User: Which surface of the target, an Actinomycetes UspA domain-containing protein, does this nanobody cover?

Target: MNGAFESTVERFGPPRHHTGRAILAGVDGSDTAMRAAAFAFGMARREGGRLIVAFVCRPSLGPAVAATVELDTAARLYEELREQIRAAAEELEVPVSFLKTFGDPYTALRDTADRSQVDTVVVGASQQAGHRFAGSVATKLIRTGHWPVLVVP

Starting nanobody: QVQLVESGGGLVQPGGSLRLSCAASGFSFLLYPFNWVRQPPGKGLEWVSGIRAYDGRTVYADSVEGRFTIIRDNDKKMVYLQMTSLKTEDTAVYYCAKDVSFLGGPRGPRREHEGQGTQVTVSS

Predicted complex (target, then binder):
């Protein structure tokens, strides 16, 4: 599994390269991220746009033995998410680029959004002490100021 | 290896209650919607209920709405079907099924069930 965190790009759904609108969502298997992805799929479909879905890997895992176990777990999660996204893209007929990226979630999403020249970034809301608020990733993306950021409750 | 194991069936009188359980293993439970489907004697599969993955939205067949409740427990990786006001026409083998997509609708089975099912018999 060493080297499994290299960036990969796969395309699902109808063969479209450009529609004028590109939407980015990040996934990590959490309920919050999956709600944001579901919203992004709906938005891309209604606007006739394309969706970029990024799975962010965290390569800072400590000793090599521990890193190997964590890489195997991440690879299994990646494959399950890939199949989920592929099936959704096919069902909704939305052009999707699915990326495995590396680093902290903010940096990975920022760099992906810039490289792909996205029109919107969609992230899930955080909940703390019974209150909903934009999480640290959402706050940082908003402060960067390059794109509209949609925060999905 | 994907496994869905149903249990909790049995013989019950009309008007009675049962709770079916579905133990899931071998996959990332949180990612998948689940459905209950049933096969009455001598008939094909019919969809009973579904529960979505990320928001827990539930949907029911008209024949069971108001009587059955689907529940998912992400911590225990269990799906339940709480059945009340049981009728003789509810007699069937009940199966737990997972969907292939996190956006999957509760519109009847899109995948074959994985387990042997659990028998529910409602008779006087």
């Amino acid at each position: 599994m060493n080297g499994a965190f290299e960036s990969t790009v796969e395309r699902f759904g109808p063969p479209r390269h450009h529609t004028g609108r590109a939407i980015l969502a990040g996934v990590d298997g959490s309920d919050t991220a999956m709600r944001a992805a579901a919203f992004a799929f709906g938005m891309a479909r209604r606007e006739g746009g394309r969706l970029i879905v990024a799975f962010v890997c965290r390569p800072s895992l400590g000793p090599a033995v521990a890193a190997t176990v964590e890489l195997d777990t991440a690879a299994r999660l990646y494959e399950e998410l890939r199949e989920q996204i592929r099936a959704a893209a096919e069902e909704l007929e939305v052009p999707v680029s699915f990326l495995k990226t590396f680093g902290d979630p903010y940096t990975a999403l920022r760099d992906t959004a810039d490289r792909s020249q996205v029109d919107t970034v969609v992230v899930g809301a955080s909940q703390q002490a019974g209150h909903r608020f934009a999480g640290s990733v959402a706050t940082k993306l908003i402060r960067t100021g390059h794109w509209p950021v949609l925060v999905v409750p | 290896q994907v496994q869905l194991v149903e249990s909790g069936g049995g013989l019950v009188q009309p008007g009675g209650s049962l709770r079916l359980s579905c133990a899931a293993s071998g996959f990332s439970f949180l990612l998948y919607p689940f459905n209950w489907v049933r096969q009455p004697p001598g008939k094909g599969l019919e969809w009973v209920s579904g529960i979505r993955a990320y928001d827990g939205r539930t949907v029911y067949a008209d024949s069971v709405e108001g009587r059955f409740t689907i529940i998912r427990d992400n911590d225990k990786k269990m799906v339940y079907l709480q059945m009340t006001s049981l009728k003789t026409e509810d007699t069937a083998v009940y199966y737990c099924a997972k969907d292939v997509s996190f956006l999957g609708g509760p519109r009847g089975p899109r995948r074959e069930h994985e387990g042997q099912g659990t028998q529910v018999t409602v008779s006087s």

Expert: Mainly two helical stretches, target D31 to F41 and L77 to L92, with hydrophobic side chains among charged ones. Binder F102 and L103 lie across both, Y54 meets the first, and S28, L31 and Y32 gather around target E80. All structures here are computed models, and the outcomes are predictions, not measurements. Numbering is sequential along each chain, with no antibody scheme.

User: Call the best design so far the incumbent. Is the L31I candidate tighter or looser?

Expert: Far looser, by prediction. Binder L31 rests against target G29, E80 and L81. Isoleucine branches closer to the backbone, but no reliable complex emerges to explain the loss.

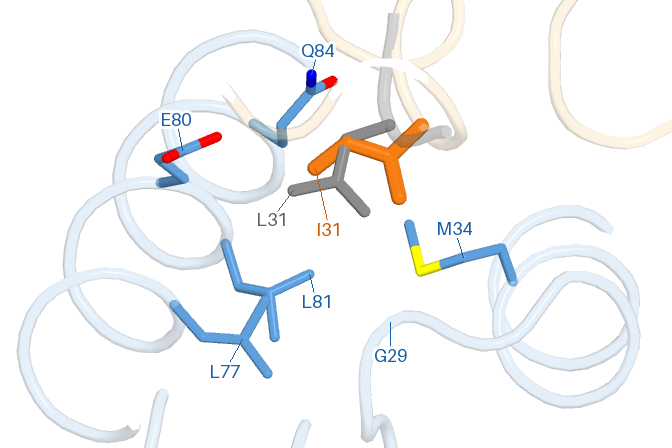
L31I overlaid on the earlier pose near target G29, E80 and L81, with the old side chain gray, the new orange and target residues blue. These views use one predicted model apiece and draw its polar contacts as dashes; the text counts only contacts that most of the models share.

User: Might L30R+G108R bind more poorly?

Expert: No, it is predicted to bind far better and becomes the incumbent. Binder L30 only grazes target G29 and D31, whereas R30 forms a salt bridge with D31. Binder V100 also gains target A87, while neither residue at 108 makes steady contact. The charge pair plausibly helps, though neither substitution is tested alone.

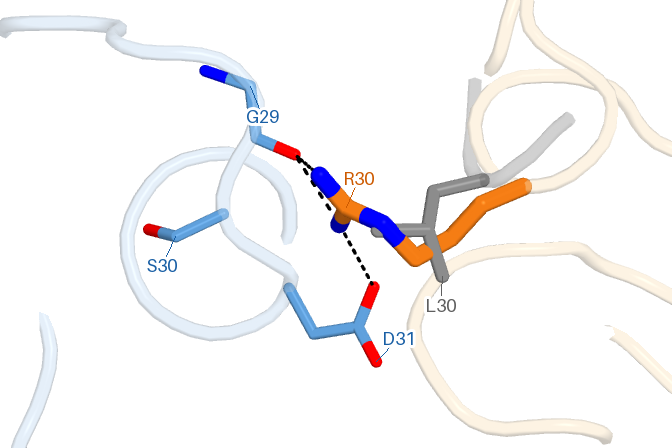
L30R beside target G29, S30 and D31.

User: Claim: L31I improves this new incumbent. Agree or disagree?

Expert: Agree, modelled binding improves, and it is carried forward. Binder I31 retains leucine's contacts, including a backbone hydrogen bond to target Q84, and adds packing against L77 and Q84. Binder F102 loses its backbone bond to Q84. The reversal suggests that isoleucine's fit depends on the rest of the binder, perhaps neighbouring R30.

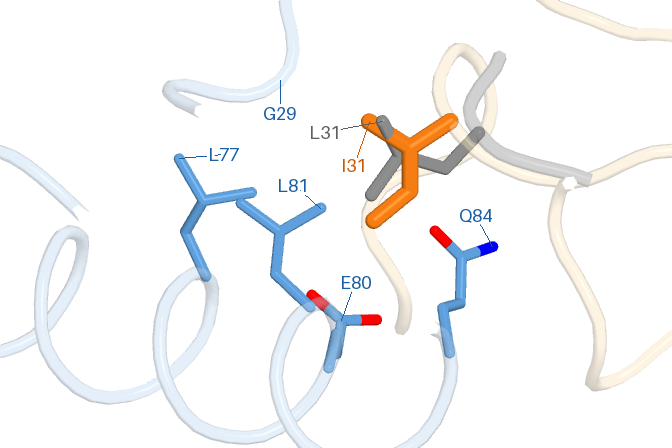
L31I among target G29, L77, E80, L81 and Q84.

User: How's binding affected by Y32N?

Expert: Very negatively, in the prediction. Binder Y32 hydrogen-bonds to target E80 and lies against E80 and Q84. Asparagine offers just a hydrogen bond to Q84, probably lacking the ring's reach and surface. A new backbone bond from binder Y54 to target R35 doesn't compensate.

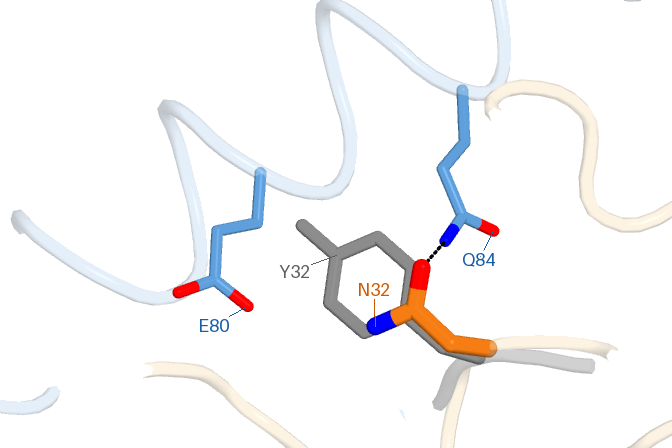
Y32N with target E80 and Q84.

User: Is Y54W likely to be harmful?

Expert: Yes, weaker binding is expected. Both rings cover target D31, M34, R35 and A38, so the contacts don't explain the difference.

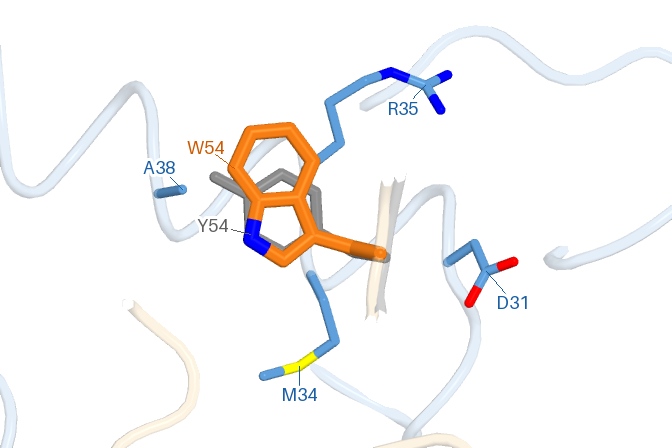
Y54W against target D31, M34, R35 and A38.

User: Does D99Y make the nanobody bind better?

Expert: No, predicted binding stays about the same, so the incumbent stands. Binder D99 has no lasting contact, and tyrosine merely brushes target Q84 and E91, apparently too lightly to matter.

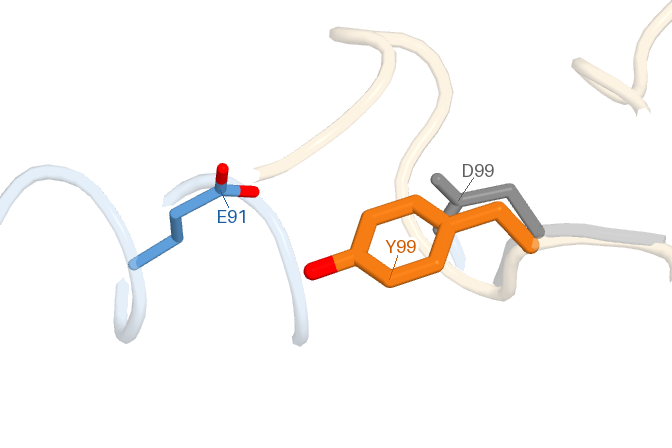
D99Y near target E91.

User: Is the A53N+S101G candidate tighter or looser than the incumbent?

Expert: Looser, as modelled. Binder A53 skims target D31, and asparagine skims M34 as well. Glycine gives up serine's packing against target A87 and hydrogen bond to E91, although binder L103 picks up target F41. Losing serine may be the cost, but the substitutions aren't separated.

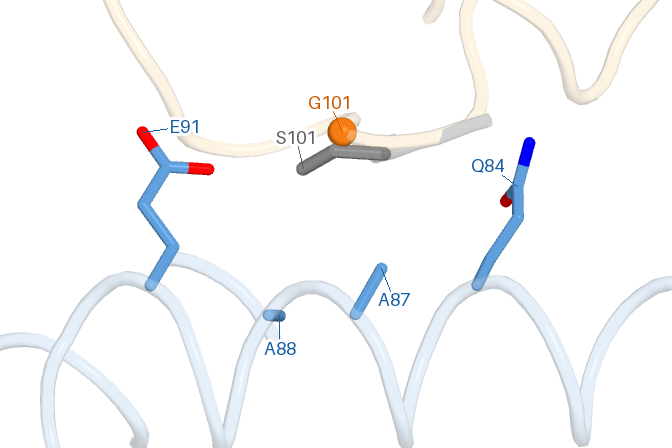
S101G with target Q84, A87, A88 and E91.

User: Might I31L+F102L be expected to bind more poorly?

Expert: Yes, far poorer binding is expected, with no dependable placement. In the incumbent, F102 spans both helices, touching target M34, A37, A38, F41, Q84, I85 and A88. Leucine may underfill that space, but the candidate also surrenders binder I31, so blame can't be divided.

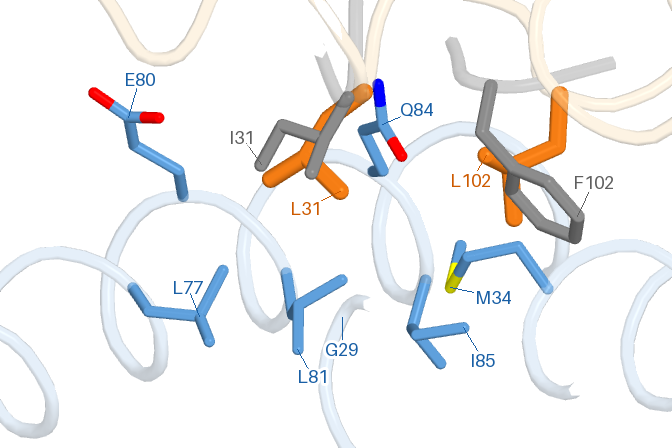
I31L+F102L amid target M34, L77, L81, Q84 and I85.

User: Claim: Y32D binds better than the incumbent. Agree or disagree?

Expert: Disagree; it is predicted to bind far worse, and its position on the target is uncertain. Aspartate removes the ring and would put a negative charge near target E80, tyrosine's hydrogen-bond partner. Repulsion may contribute, though neutral asparagine also fares badly, which points to the missing tyrosine itself.

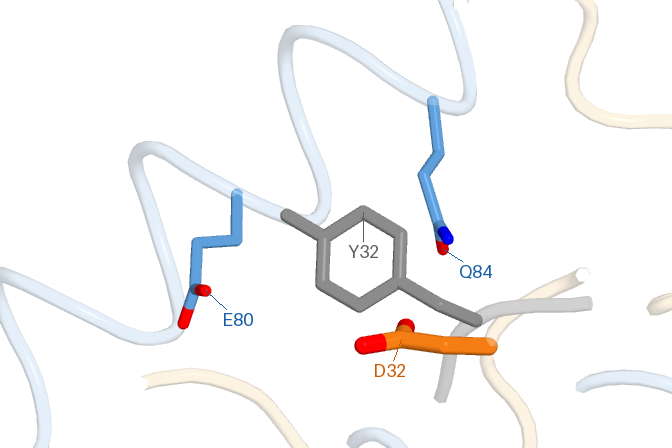
Y32D overlaid on the earlier pose beside target E80 and Q84.

User: How's binding affected by S101L?

Expert: Predicted binding falls sharply. Binder S101 sits by target A87 and E91, but leucine meets target A38 and F41 on the other helix, with the nanobody docked differently. The original arrangement may not accommodate a bulky, nonpolar residue here.

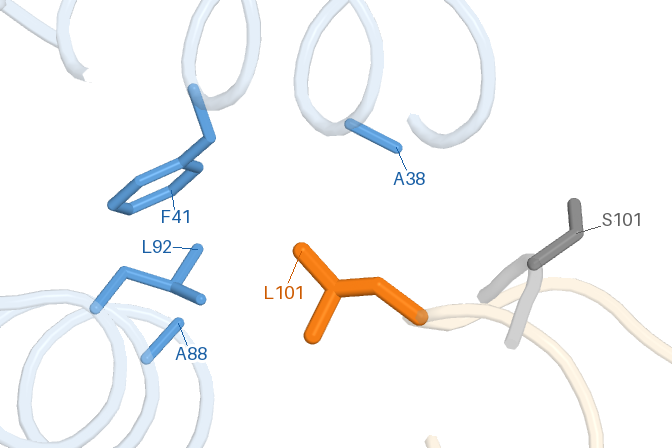
S101L near target A38, F41, A88 and L92, with the old binder overlaid on the new pose.

User: Is P106Y likely to be harmful?

Expert: No, it is predicted to be neutral and isn't kept. Binder P106 has no steady partner, while tyrosine leans on target E91. An added contact need not add affinity.

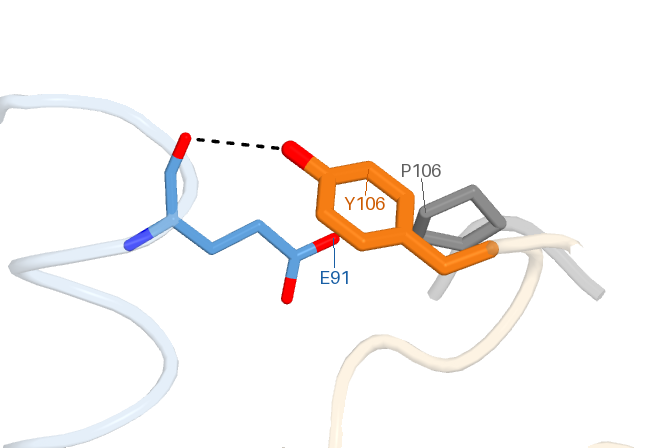
P106Y beside target E91.

User: Does R30A+F102W improve binding?

Expert: No, computed binding is far worse, and no convincing complex forms. Alanine cannot keep the salt bridge to target D31, and tryptophan may crowd phenylalanine's space between the helices. Either or both could be responsible.

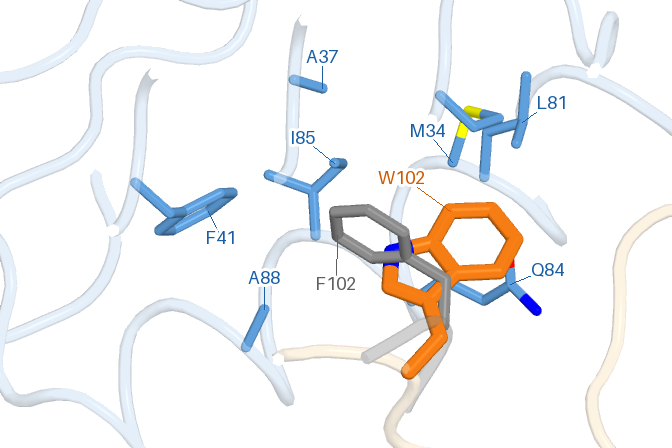
F102W overlaid on the earlier pose among target M34, A37, F41 and I85.

User: Is the Y54M candidate tighter or looser?

Expert: Looser, by prediction. Methionine keeps target M34 and R35 and adds a backbone hydrogen bond to R35, but loses D31 and A38. Binder I31 also slips off target L77. Tyrosine's particular shape may suit this patch, since both a flexible chain and a larger ring do worse.

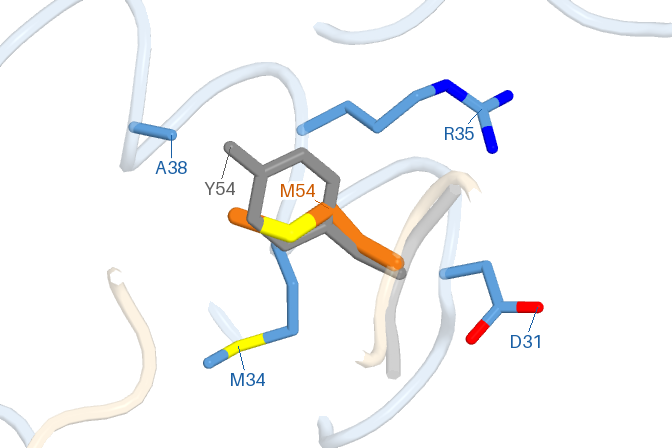
Y54M with target D31, M34, R35 and A38.

User: Might I31S+S101K bind more poorly?

Expert: Yes, much poorer binding is expected, without a trustworthy pose. Serine is probably too small and polar to replace binder I31 against target L77 and L81. Lysine could in principle pair with target E91, but is much longer than the serine it replaces. Their separate effects are unknown.

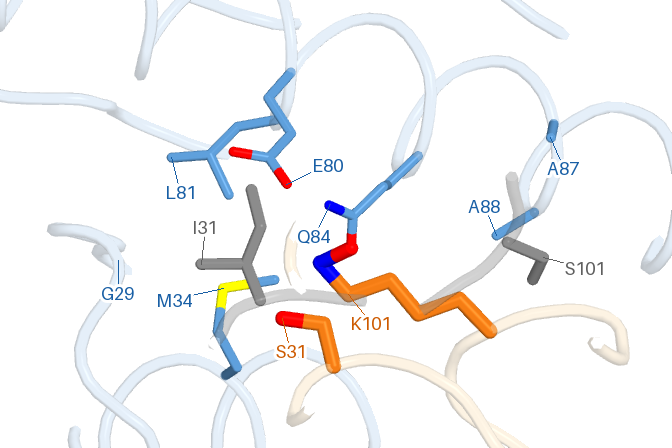
I31S+S101K near target M34, L81, Q84 and A87.

User: Claim: G104I binds better than the incumbent. Agree or disagree?

Expert: Agree, it is predicted to bind better and takes over as incumbent. Glycine makes no steady contact, whereas isoleucine settles against target A88 and E91, plausibly burying more of the helix. Nearby contacts shift: binder I31 gains target M34, binder S101 trades its E91 hydrogen bond for one to the backbone of target Q84, and binder F102 leaves target A38 and F41.

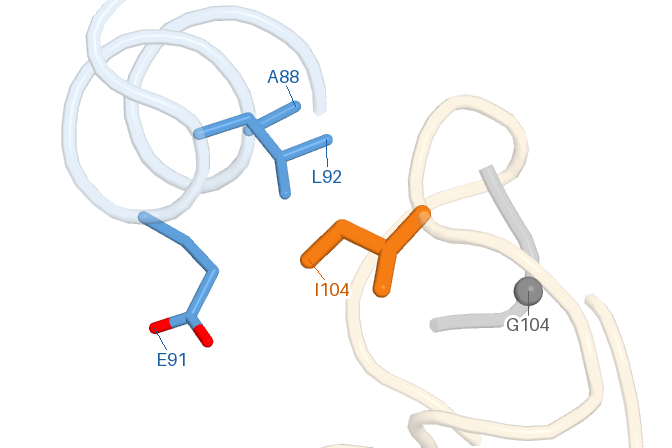
G104I by target A88, E91 and L92, with the old binder overlaid on the new pose.

User: How's binding affected by I31L+Y54W?

Expert: Negatively, as modelled. Leucine keeps target M34, L77 and L81 but loses packing against G29, E80 and Q84, and binder Y32 no longer lies against E80. Tryptophan meets the same residues as binder Y54. Earlier comparisons suggest that both substitutions could contribute.

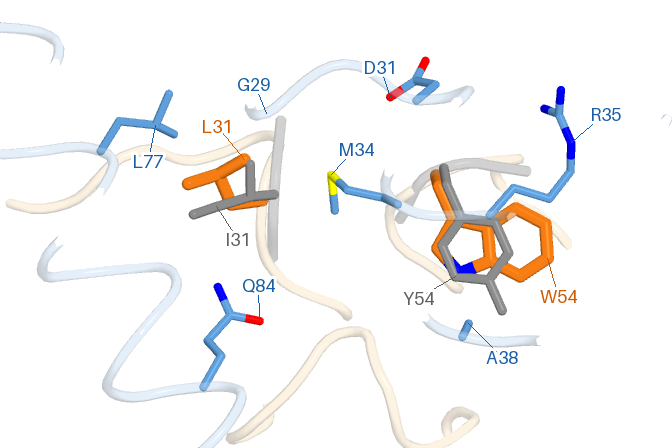
I31L+Y54W with target G29, M34, R35, L77 and Q84.

User: Is F102Y likely to be harmful?

Expert: Yes, a large loss is predicted. Binder F102 now touches target M34, A37 and L81; tyrosine keeps only M34 and the backbone bond to Q84. The binder R30 salt bridge and some I31 packing disappear too, despite new contacts from binder Y54, V100 and L103. The hydroxyl probably suits this nonpolar site poorly.

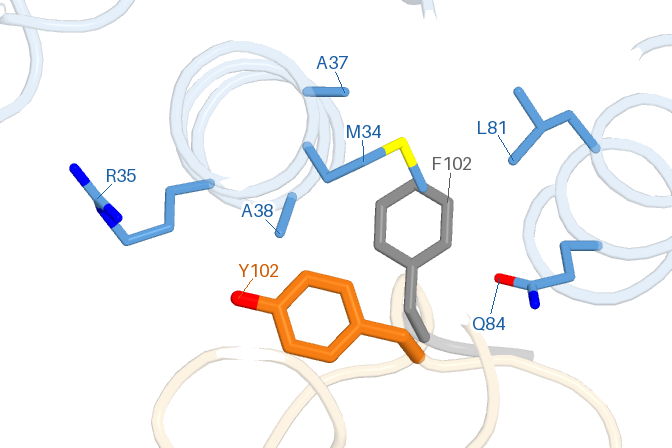
F102Y among target M34, A37, L81 and Q84.

User: Which design comes out best overall?

Expert: The one carrying L30R+L31I+G104I+G108R. It is predicted to bind far better than the start, with a confidently modelled interface.

Its sequence: QVQLVESGGGLVQPGGSLRLSCAASGFSFRIYPFNWVRQPPGKGLEWVSGIRAYDGRTVYADSVEGRFTIIRDNDKKMVYLQMTSLKTEDTAVYYCAKDVSFLIGPRRPRREHEGQGTQVTVSS

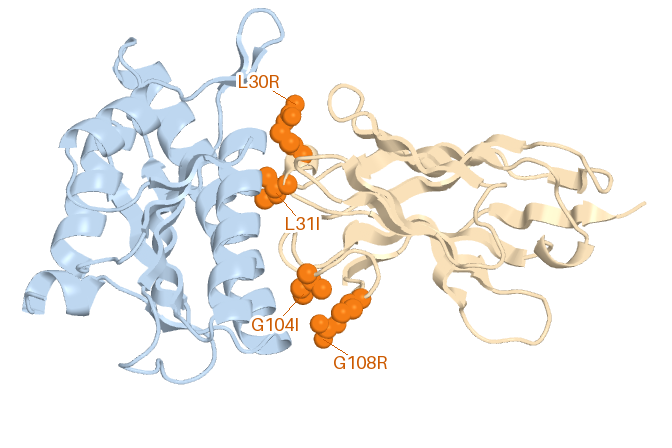
The whole final complex, with the target pale blue, the binder pale orange and side chains that differ from the start as orange spheres.

User: What does this target want from a binder?

Expert: The predictions favor a closely fitted hydrophobic centre: binder F102 against target M34, A37 and L81, binder L103 across both helices, and binder I104 against target A88 and E91. Isoleucine is preferred at binder 31, though only with L30R+G108R present. Tyrosine does best at binder 32, facing target E80 and Q84, and at 54, along the first helix, while 101 favors a small, polar serine.

Around that centre, they favor partners for the target's acids. Binder S28 hydrogen-bonds to E80, R30 pairs with D31, and R108 and R110 pair with E91 in the final model, although none of these is tested alone. They argue against adding a hydroxyl at binder 102, short polar residues at 32 and bulk at 101, and, less certainly, against resizing F102.